A binder for this site on a DUF6879 domain-containing protein from Actinomycetes faced a mixed surface. Aromatic side chains, which favor burial away from water, lay beside charged ones, which are costly to bury without a partner. All structures and binding outcomes here were predicted by computation, and none came from an experiment.

Target sequence: MTWVNRGEEFAALFTGFRHSMWRWECQGTYHEPGEREPFRQWQEGRPYNGFLDRWLARVRQFRSEGKTLERVRMVTEPPTEYLRWMFTVTPLNVAAGEDIRWISESDARALGEMPEHDFYLFDDARVAIMRFDENGVLGAEVTEDPRVVADHRRWRDRVWSVATAHAESQYATARSP

Starting minibinder, 79 residues: MTNLEGYTPSQRVVVRFLDRFARKIREAGDDDATADVARLFRRLEINADVMIYYGASPAELRRILERLEAAEEEFDRLR

This is the structural model for those sequences.
């Protein structure tokens, strides 16, 4: 595997894919610096989602190019404060064109072995295994090794088949505090 | 035009640059002379958007801004 650092190297993965991007989100809480102030504002009853504006525009552009953007978010039991926030934010991502699905922690365990690491699967052929620290994404281990790709494709197919689309989920009615 | 309220000062500099350069490219229209630079800009724009989304440092944002500035200089030379 090849390591890519946060910043430009990690970002280059998003310019390199041609058709599809699929993401497994399994950490319950994330510490991305750009989310700290919006999260605090939401906790204080003053939600503001302007921090997403560039990303949502990017999603719409990717979708206009025929690219698919899909992900599954695992929900801890009980949901973390971060996840409760994400229930209220996710409609924006869906409206922009991401297909985001949810799976409870217990339902994920019932599928058998699922990875404890977040990952992206690009174009069904490249895996980026994400690593985090207290400041969010530290970087990713990237590979096109057929054996690693096959494992991650199998995990993707397994969870995707049972995860519930946001609009149809119990989380679609979440409200800001 | 991107609402800047949710961005740090370093991020705002990059976002303003991206919006202005994107507008410059649109106003120039499709032109064979600048096509390669316009493609480079689209790649740099994606990189910058992802870097902002994943909380890149002011130093990292300065480096992508330098690449954007170089691309704009080349665009201006070619048009």
């Amino acid at each position: 595997m090849t390591w890519v650092n946060r910043g430009e190297e990690f970002a280059a993965l998003f310019t390199g894919f041609r058709h599809s991007m699929w993401r497994w989100e399994c950490q319950g809480t994330y510490h991305e610096p750009g989310e700290r102030e919006p999260f605090r504002q939401w906790q204080e009853g003053r939600p503001y989602n302007g921090f997403l504006d560039r990303w949502l525009a990017r999603v719409r552009q990717f979708r206009s190019e025929g690219k698919t953007l899909e992900r599954v978010r695992m929900v801890t039991e009980p949901p973390t404060e971060y996840l409760r926030w994400m229930f209220t934010v996710t409609p924006l991502n869906v409206a922009a064109g991401e297909d985001i699905r949810w799976i409870s922690e217990s339902d994920a365990r019932a599928l058998g072995e699922m990875p404890e690491h977040d990952f992206y699967l690009f174009d069904d052929a490249r895996v980026a295994i994400m690593r985090f620290d207290e400041n969010g994404v530290l970087g990713a281990e990237v590979t096109e090794d057929p054996r690693v790709v096959a494992d991650h494709r199998r995990w993707r197919d397994r969870v995707w088949s049972v995860a519930t689309a946001h609009a149809e989920s119990q989380y679609a009615t979440a409200r800001s505090p | 035009m991107t609402n800047l309220e949710g961005y740090t000062p370093s991020q705002r500099v990059v976002v303003r640059f991206l919006d202005r350069f994107a507008r410059k490219i649109r106003e120039a229209g499709d032109d064979d002379a600048t096509a390669d630079v316009a493609r480079l800009f689209r790649r740099l724009e994606i990189n910058a958007d992802v870097m902002i989304y994943y909380g890149a440092s002011p130093a990292e944002l300065r480096r992508i801004l330098e690449r954007l500035e170089a691309a704009e200089e080349e665009f201006d030379r070619l048009r």

The binder's second helix lay across target A11, F14 and T15 and reached target R54 and R58, while its N-terminal loop met target Y48. Each mutant was compared with the parent sequence, meaning the best design up to that point.

## Mutant 1: V50F

V50F, in the second helix, was predicted to weaken binding. Valine rested against target A11 and F14. Phenylalanine also reached target W55, but binder Y53 lost that contact and binder Y54 lost its hydrogen bond to target R23. The ring probably crowded its neighbors, and valine stayed.

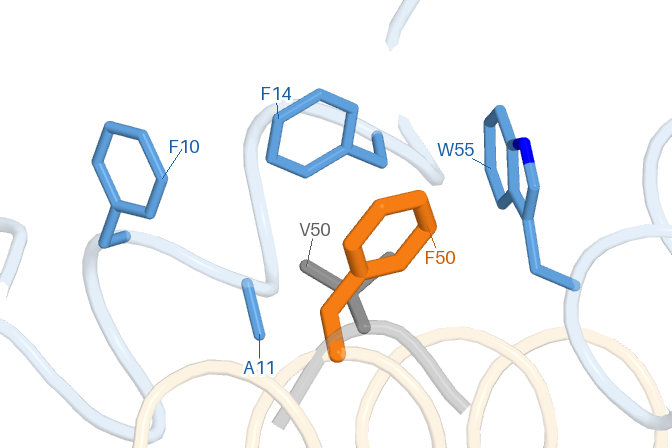
V50F, with the old side chain in gray, the new one in orange, and target F10, A11, F14 and W55 in blue. Here and below, any dashes link polar atoms that lie close in one sampled model; the description keeps to bonds found in a majority of the models.

## Mutant 2: L18E

L18E, in the first helix, left predicted binding about the same and was not kept. Glutamate preserved leucine's contact with target R54 and added a salt bridge. The cost of dehydrating the charge, or the loop's lost contacts with target Y48, may have offset that gain.

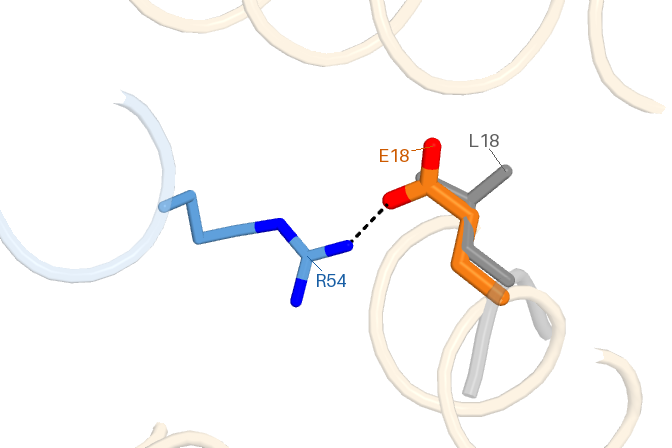
L18E beside target R54.

## Mutant 3: N47Q

N47Q was predicted to strengthen binding and entered the parent sequence. Both amides touched target A11 from the second helix, but glutamine also hydrogen-bonded to the backbone of target E8. Its extra methylene plausibly supplied the reach.

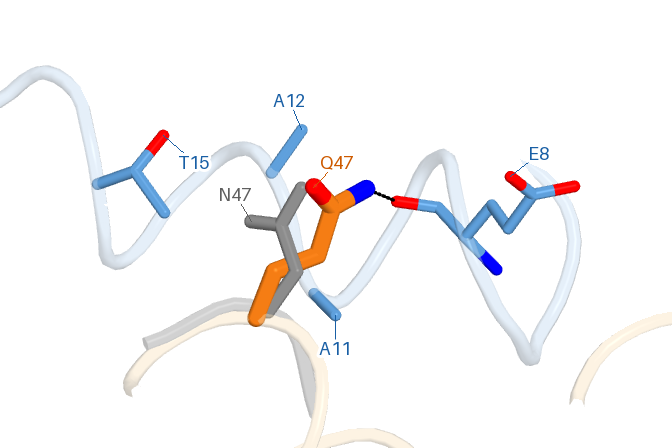
N47Q with target E8, A11, A12 and T15.

## Mutant 4: Y53H/Y54R/A56Q

By the model, Y53H/Y54R/A56Q was far less likely to bind, and it was discarded. In the parent sequence, Y53 met target E35 and F51, while Y54 nestled against target F10, E32 and V137 and hydrogen-bonded to Y120. The mutant docked differently, with H53 against target R58, Q61, F62 and E65, R54 grazing target T15, and Q56 lacking a steady partner. Losing the tyrosines may have unmoored this end of the second helix.

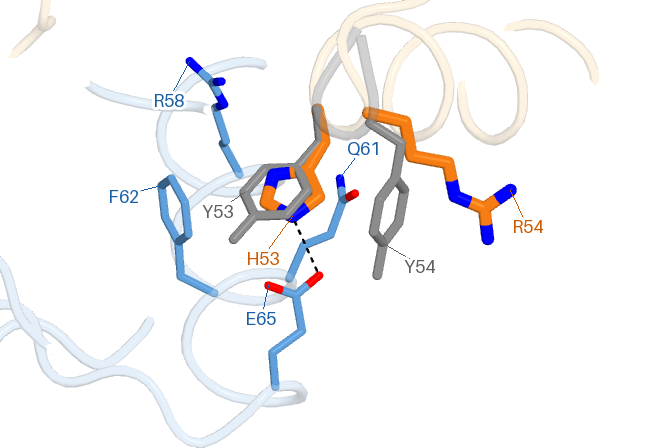
Y53H/Y54R with target R58, Q61, F62 and E65, the old binder overlaid on the new pose.

## Mutant 5: E5Y/E45D/E60H

E5Y/E45D/E60H weakened predicted binding, so the parent sequence stood. In the loop, Y5 hydrogen-bonded to target E37 and Q41, where glutamate had only brushed target Y48. Binder D45 kept the salt bridges to target R54 and R58, but it and binder D49 lost their close packing with R58. Binder position 60 stayed peripheral. These mixed contacts did not identify the cause.

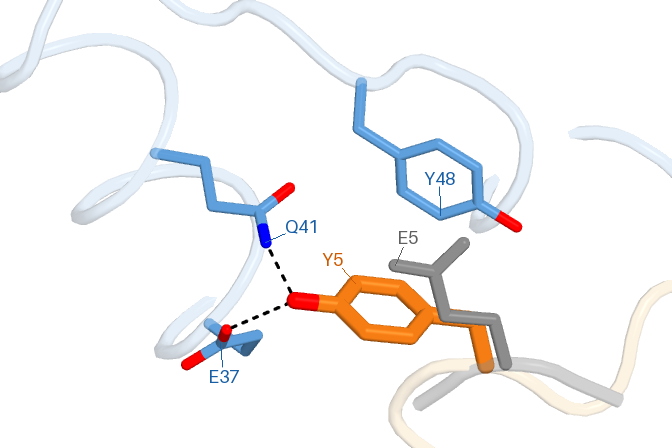
E5Y with target E37, Q41 and Y48.

## Mutant 6: V15Y/Y54K/R63N

V15Y/Y54K/R63N was predicted to weaken binding greatly and was dropped. The model could not place it reliably. In the parent sequence, V15 touched target R54, R63 paired with target E8, and Y54 lay against target F10 and V137. Lysine would be a poor substitute for a ring there, although the swaps could not be judged separately.

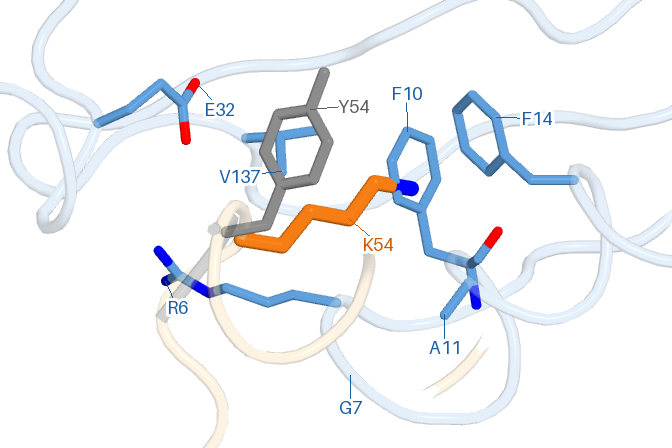
Y54K overlaid on the earlier pose, near target F10, F14, E32 and V137.

## Mutant 7: D19Y/Y53K/R63N

D19Y/Y53K/R63N was also much less likely to bind, by the model, and was set aside. No dependable binding arrangement emerged. The swaps removed binder D19's salt bridge to target R54, binder R63's to target E8, and the ring that met target E35 and F51. Any of these losses could have mattered.

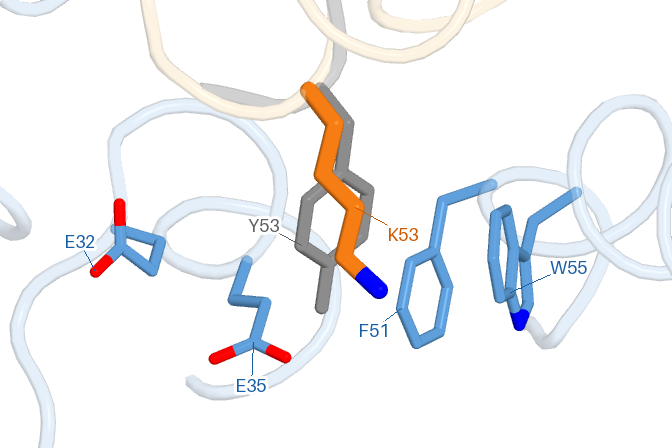
Y53K overlaid on the earlier pose, near target E32, E35, F51 and W55.

## Mutant 8: E45Y/I46L/Q47L

Predicted binding weakened sharply with E45Y/I46L/Q47L, which was not retained. Along the second helix, Y45 hydrogen-bonded to target R54 in place of salt bridges to R54 and R58, L46 lost target F14, and L47 lost the bond to target E8's backbone. Binder D49 also parted from target R58, suggesting that this arginine was left poorly compensated.

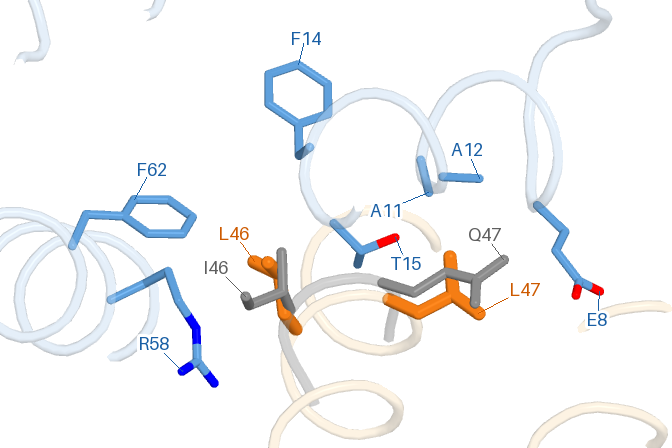
I46L/Q47L with target E8, A11, F14, T15, R58 and F62.

## Mutant 9: R43E/I46T/E60D

R43E/I46T/E60D made little difference to predicted binding and was not adopted. Binder T46 matched isoleucine's contacts with target F14, T15, R58 and F62, so a smaller branched side chain apparently sufficed. Binder E43 drew back from target T15, and D60 remained at the margin.

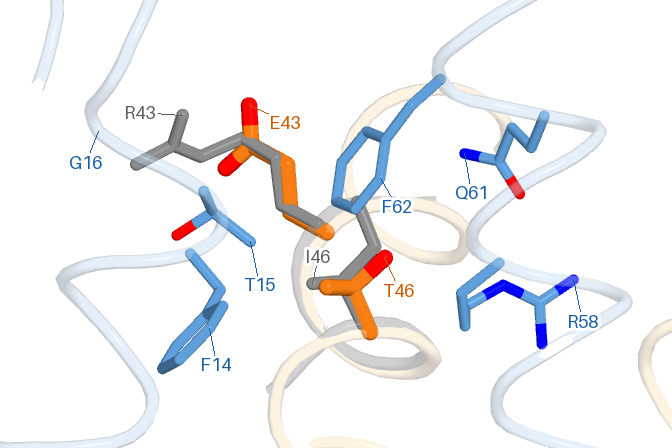
I46T/R43E with target F14, T15, R58 and F62.

## Mutant 10: Y7W

Y7W was about as likely to bind as the parent sequence, by the model, and tyrosine stayed. Either ring at this loop position only skimmed target R54, so the larger one probably had little extra surface to bury.

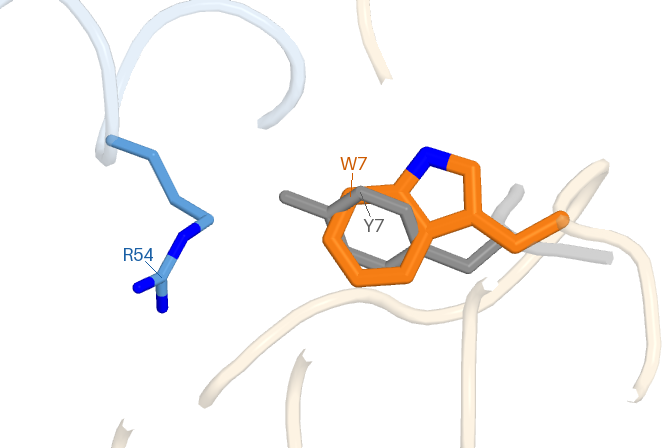
Y7W beside target R54.

## Mutant 11: E5R/V15A/I46T

E5R/V15A/I46T was predicted to strengthen binding and became the parent sequence. Unlike glutamate, binder R5 settled against target Y48 and hydrogen-bonded to target Q41, while binder N3 bonded to Y48. Binder A15 eased away from target R54, and T46 kept target F14, T15 and F62. A better-seated loop was a plausible reason, though no swap was tested alone.

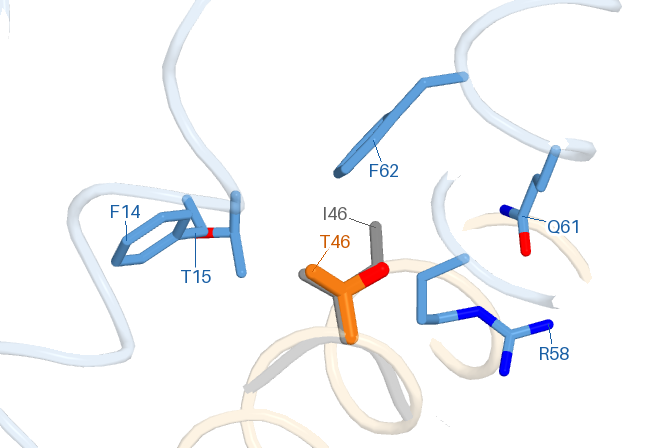
I46T with target F14, T15, R58, Q61 and F62.

## Mutant 12: G6F/V13A/G55S

The model found G6F/V13A/G55S more likely to bind, and all three swaps were carried forward. Where glycine had lacked a steady partner, binder F6 covered target E37, P38, Q41 and Y48. Binder S55 lay closer against target P33 and bonded to the backbone of G34, while binder position 13 stayed off the interface. Binder Y54 also gained target F14 and R23. The added burial may have helped.

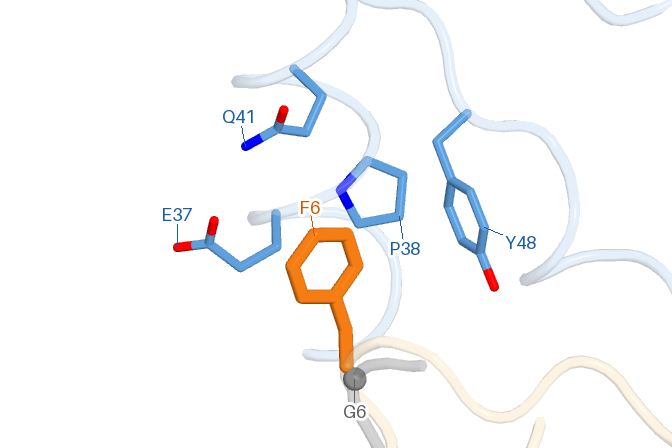
G6F with target E37, P38, Q41 and Y48.

## Mutant 13: S55W

S55W, in the loop after the second helix, left predicted binding essentially unchanged, and serine stayed. Tryptophan lay against target P33 and G34 without serine's hydrogen bond, so the position appeared to have room for bulk but no need of it.

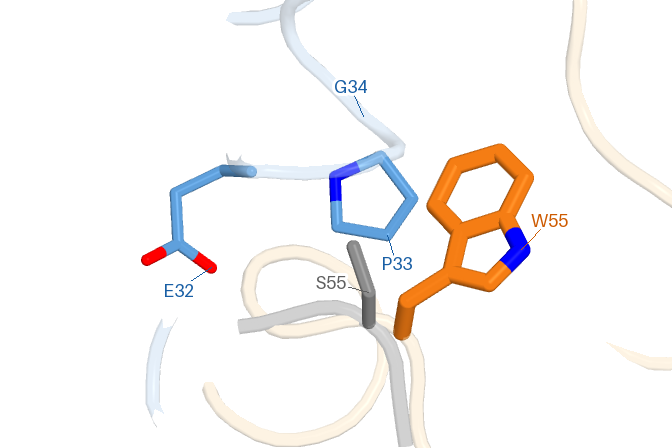
S55W with target E32, P33 and G34.

## Mutant 14: S55G

The reversion S55G had no clear effect on predicted binding and was not kept. Glycine gave up serine's bond to target G34, although binder Y53 gained a backbone bond there. This suggested that mutant 12 owed little to serine, leaving G6F a likelier contributor than V13A, which lay off the interface.

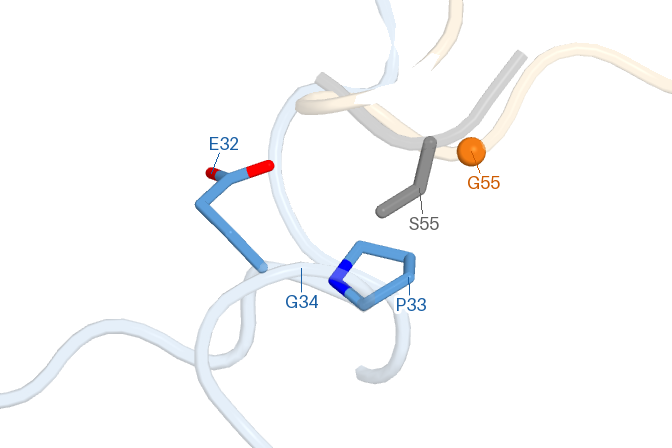
S55G with target E32, P33 and G34.

## Mutant 15: L4M/R43D/R62A

With L4M/R43D/R62A, predicted binding held roughly level, and the parent sequence remained. Binder M4, like leucine, hardly reached target Y48, D43 made closer contact with target T15, and position 62 had no steady partner before or after. These outlying positions seemed tolerant.

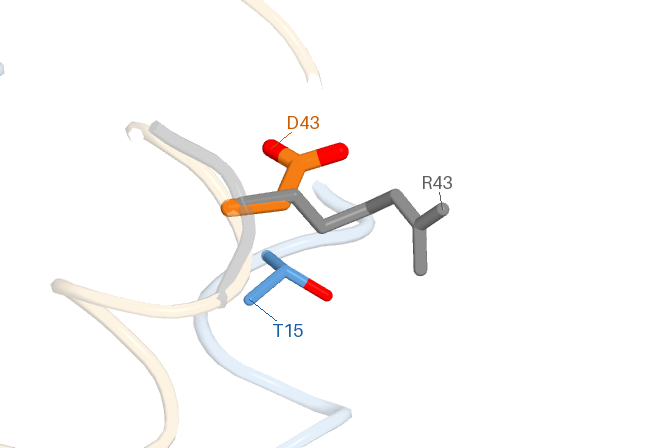
R43D beside target T15.

## Mutant 16: D49Q

D49Q was predicted to weaken binding severely and was rejected. From the second helix, aspartate had formed salt bridges with target R54 and R58, whereas the glutamine mutant could not be positioned with confidence. This lone swap showed the position's importance in the model. Lost charge was the likely reason, though added length may have contributed.

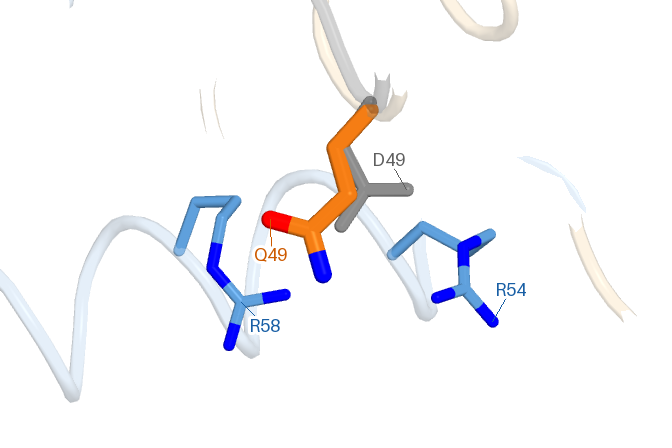
D49Q overlaid on the earlier pose, with target R54 and R58.

## Mutant 17: F6H/L18Y/E45R

F6H/L18Y/E45R was less likely to bind, by the model, and was left behind. Of phenylalanine's partners, binder H6 kept only target Y48. Binder Y18 hydrogen-bonded to target R54, which lost its salt bridge to binder D49. Binder R45 bonded to target Q61 but placed positive charge beside target R58. Both lost packing and repulsion could have played a part.

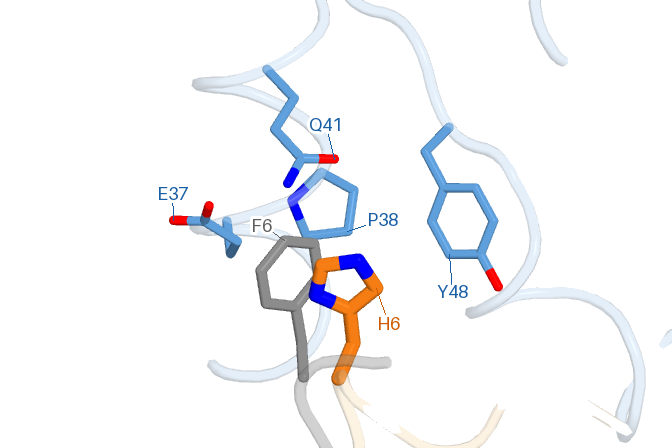
F6H with target E37, P38, Q41 and Y48.

## What the target wants

The best design was mutant 12, carrying E5R/G6F/V13A/V15A/I46T/N47Q/G55S. By the model, it was far more likely to bind than the starting design, and its interface was predicted with confidence.

Final sequence: MTNLRFYTPSQRAVARFLDRFARKIREAGDDDATADVARLFRRLETQADVMIYYSASPAELRRILERLEAAEEEFDRLR

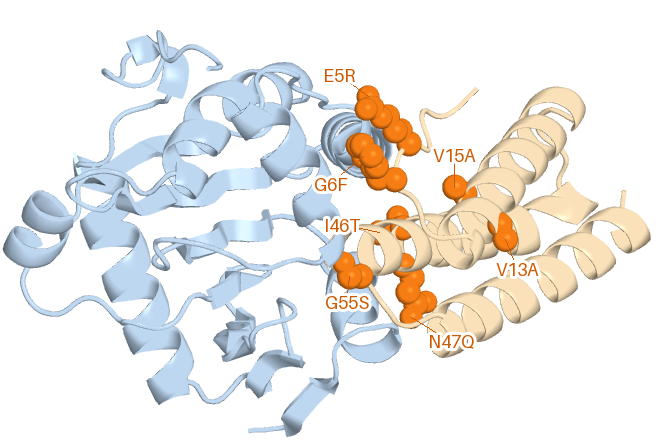
The final complex, with the target in pale blue, the binder in pale orange, and side chains that differ from the start as orange spheres.

The predictions favored an interface carried by the binder's second helix. The clearest preference was for aspartate at 49 facing target R54 and R58, with binder D19 and E45 as neighboring acids. Compact valine suited position 50 against target A11 and F14, glutamine at 47 reached the target backbone, and threonine or isoleucine fitted at 46.

Evidence from combined swaps also favored tyrosines at binder 53 and 54, the latter joining nonpolar packing with hydrogen bonds to target R23 and Y120, and a loop bearing R5 and F6 against target Y48. Binder positions 7, 43 and 55 tolerated the swaps tried. The predictions argued against neutralizing or reversing the acids that faced the target's arginines, putting a large ring at 50, or replacing tyrosines 53 and 54 with basic side chains.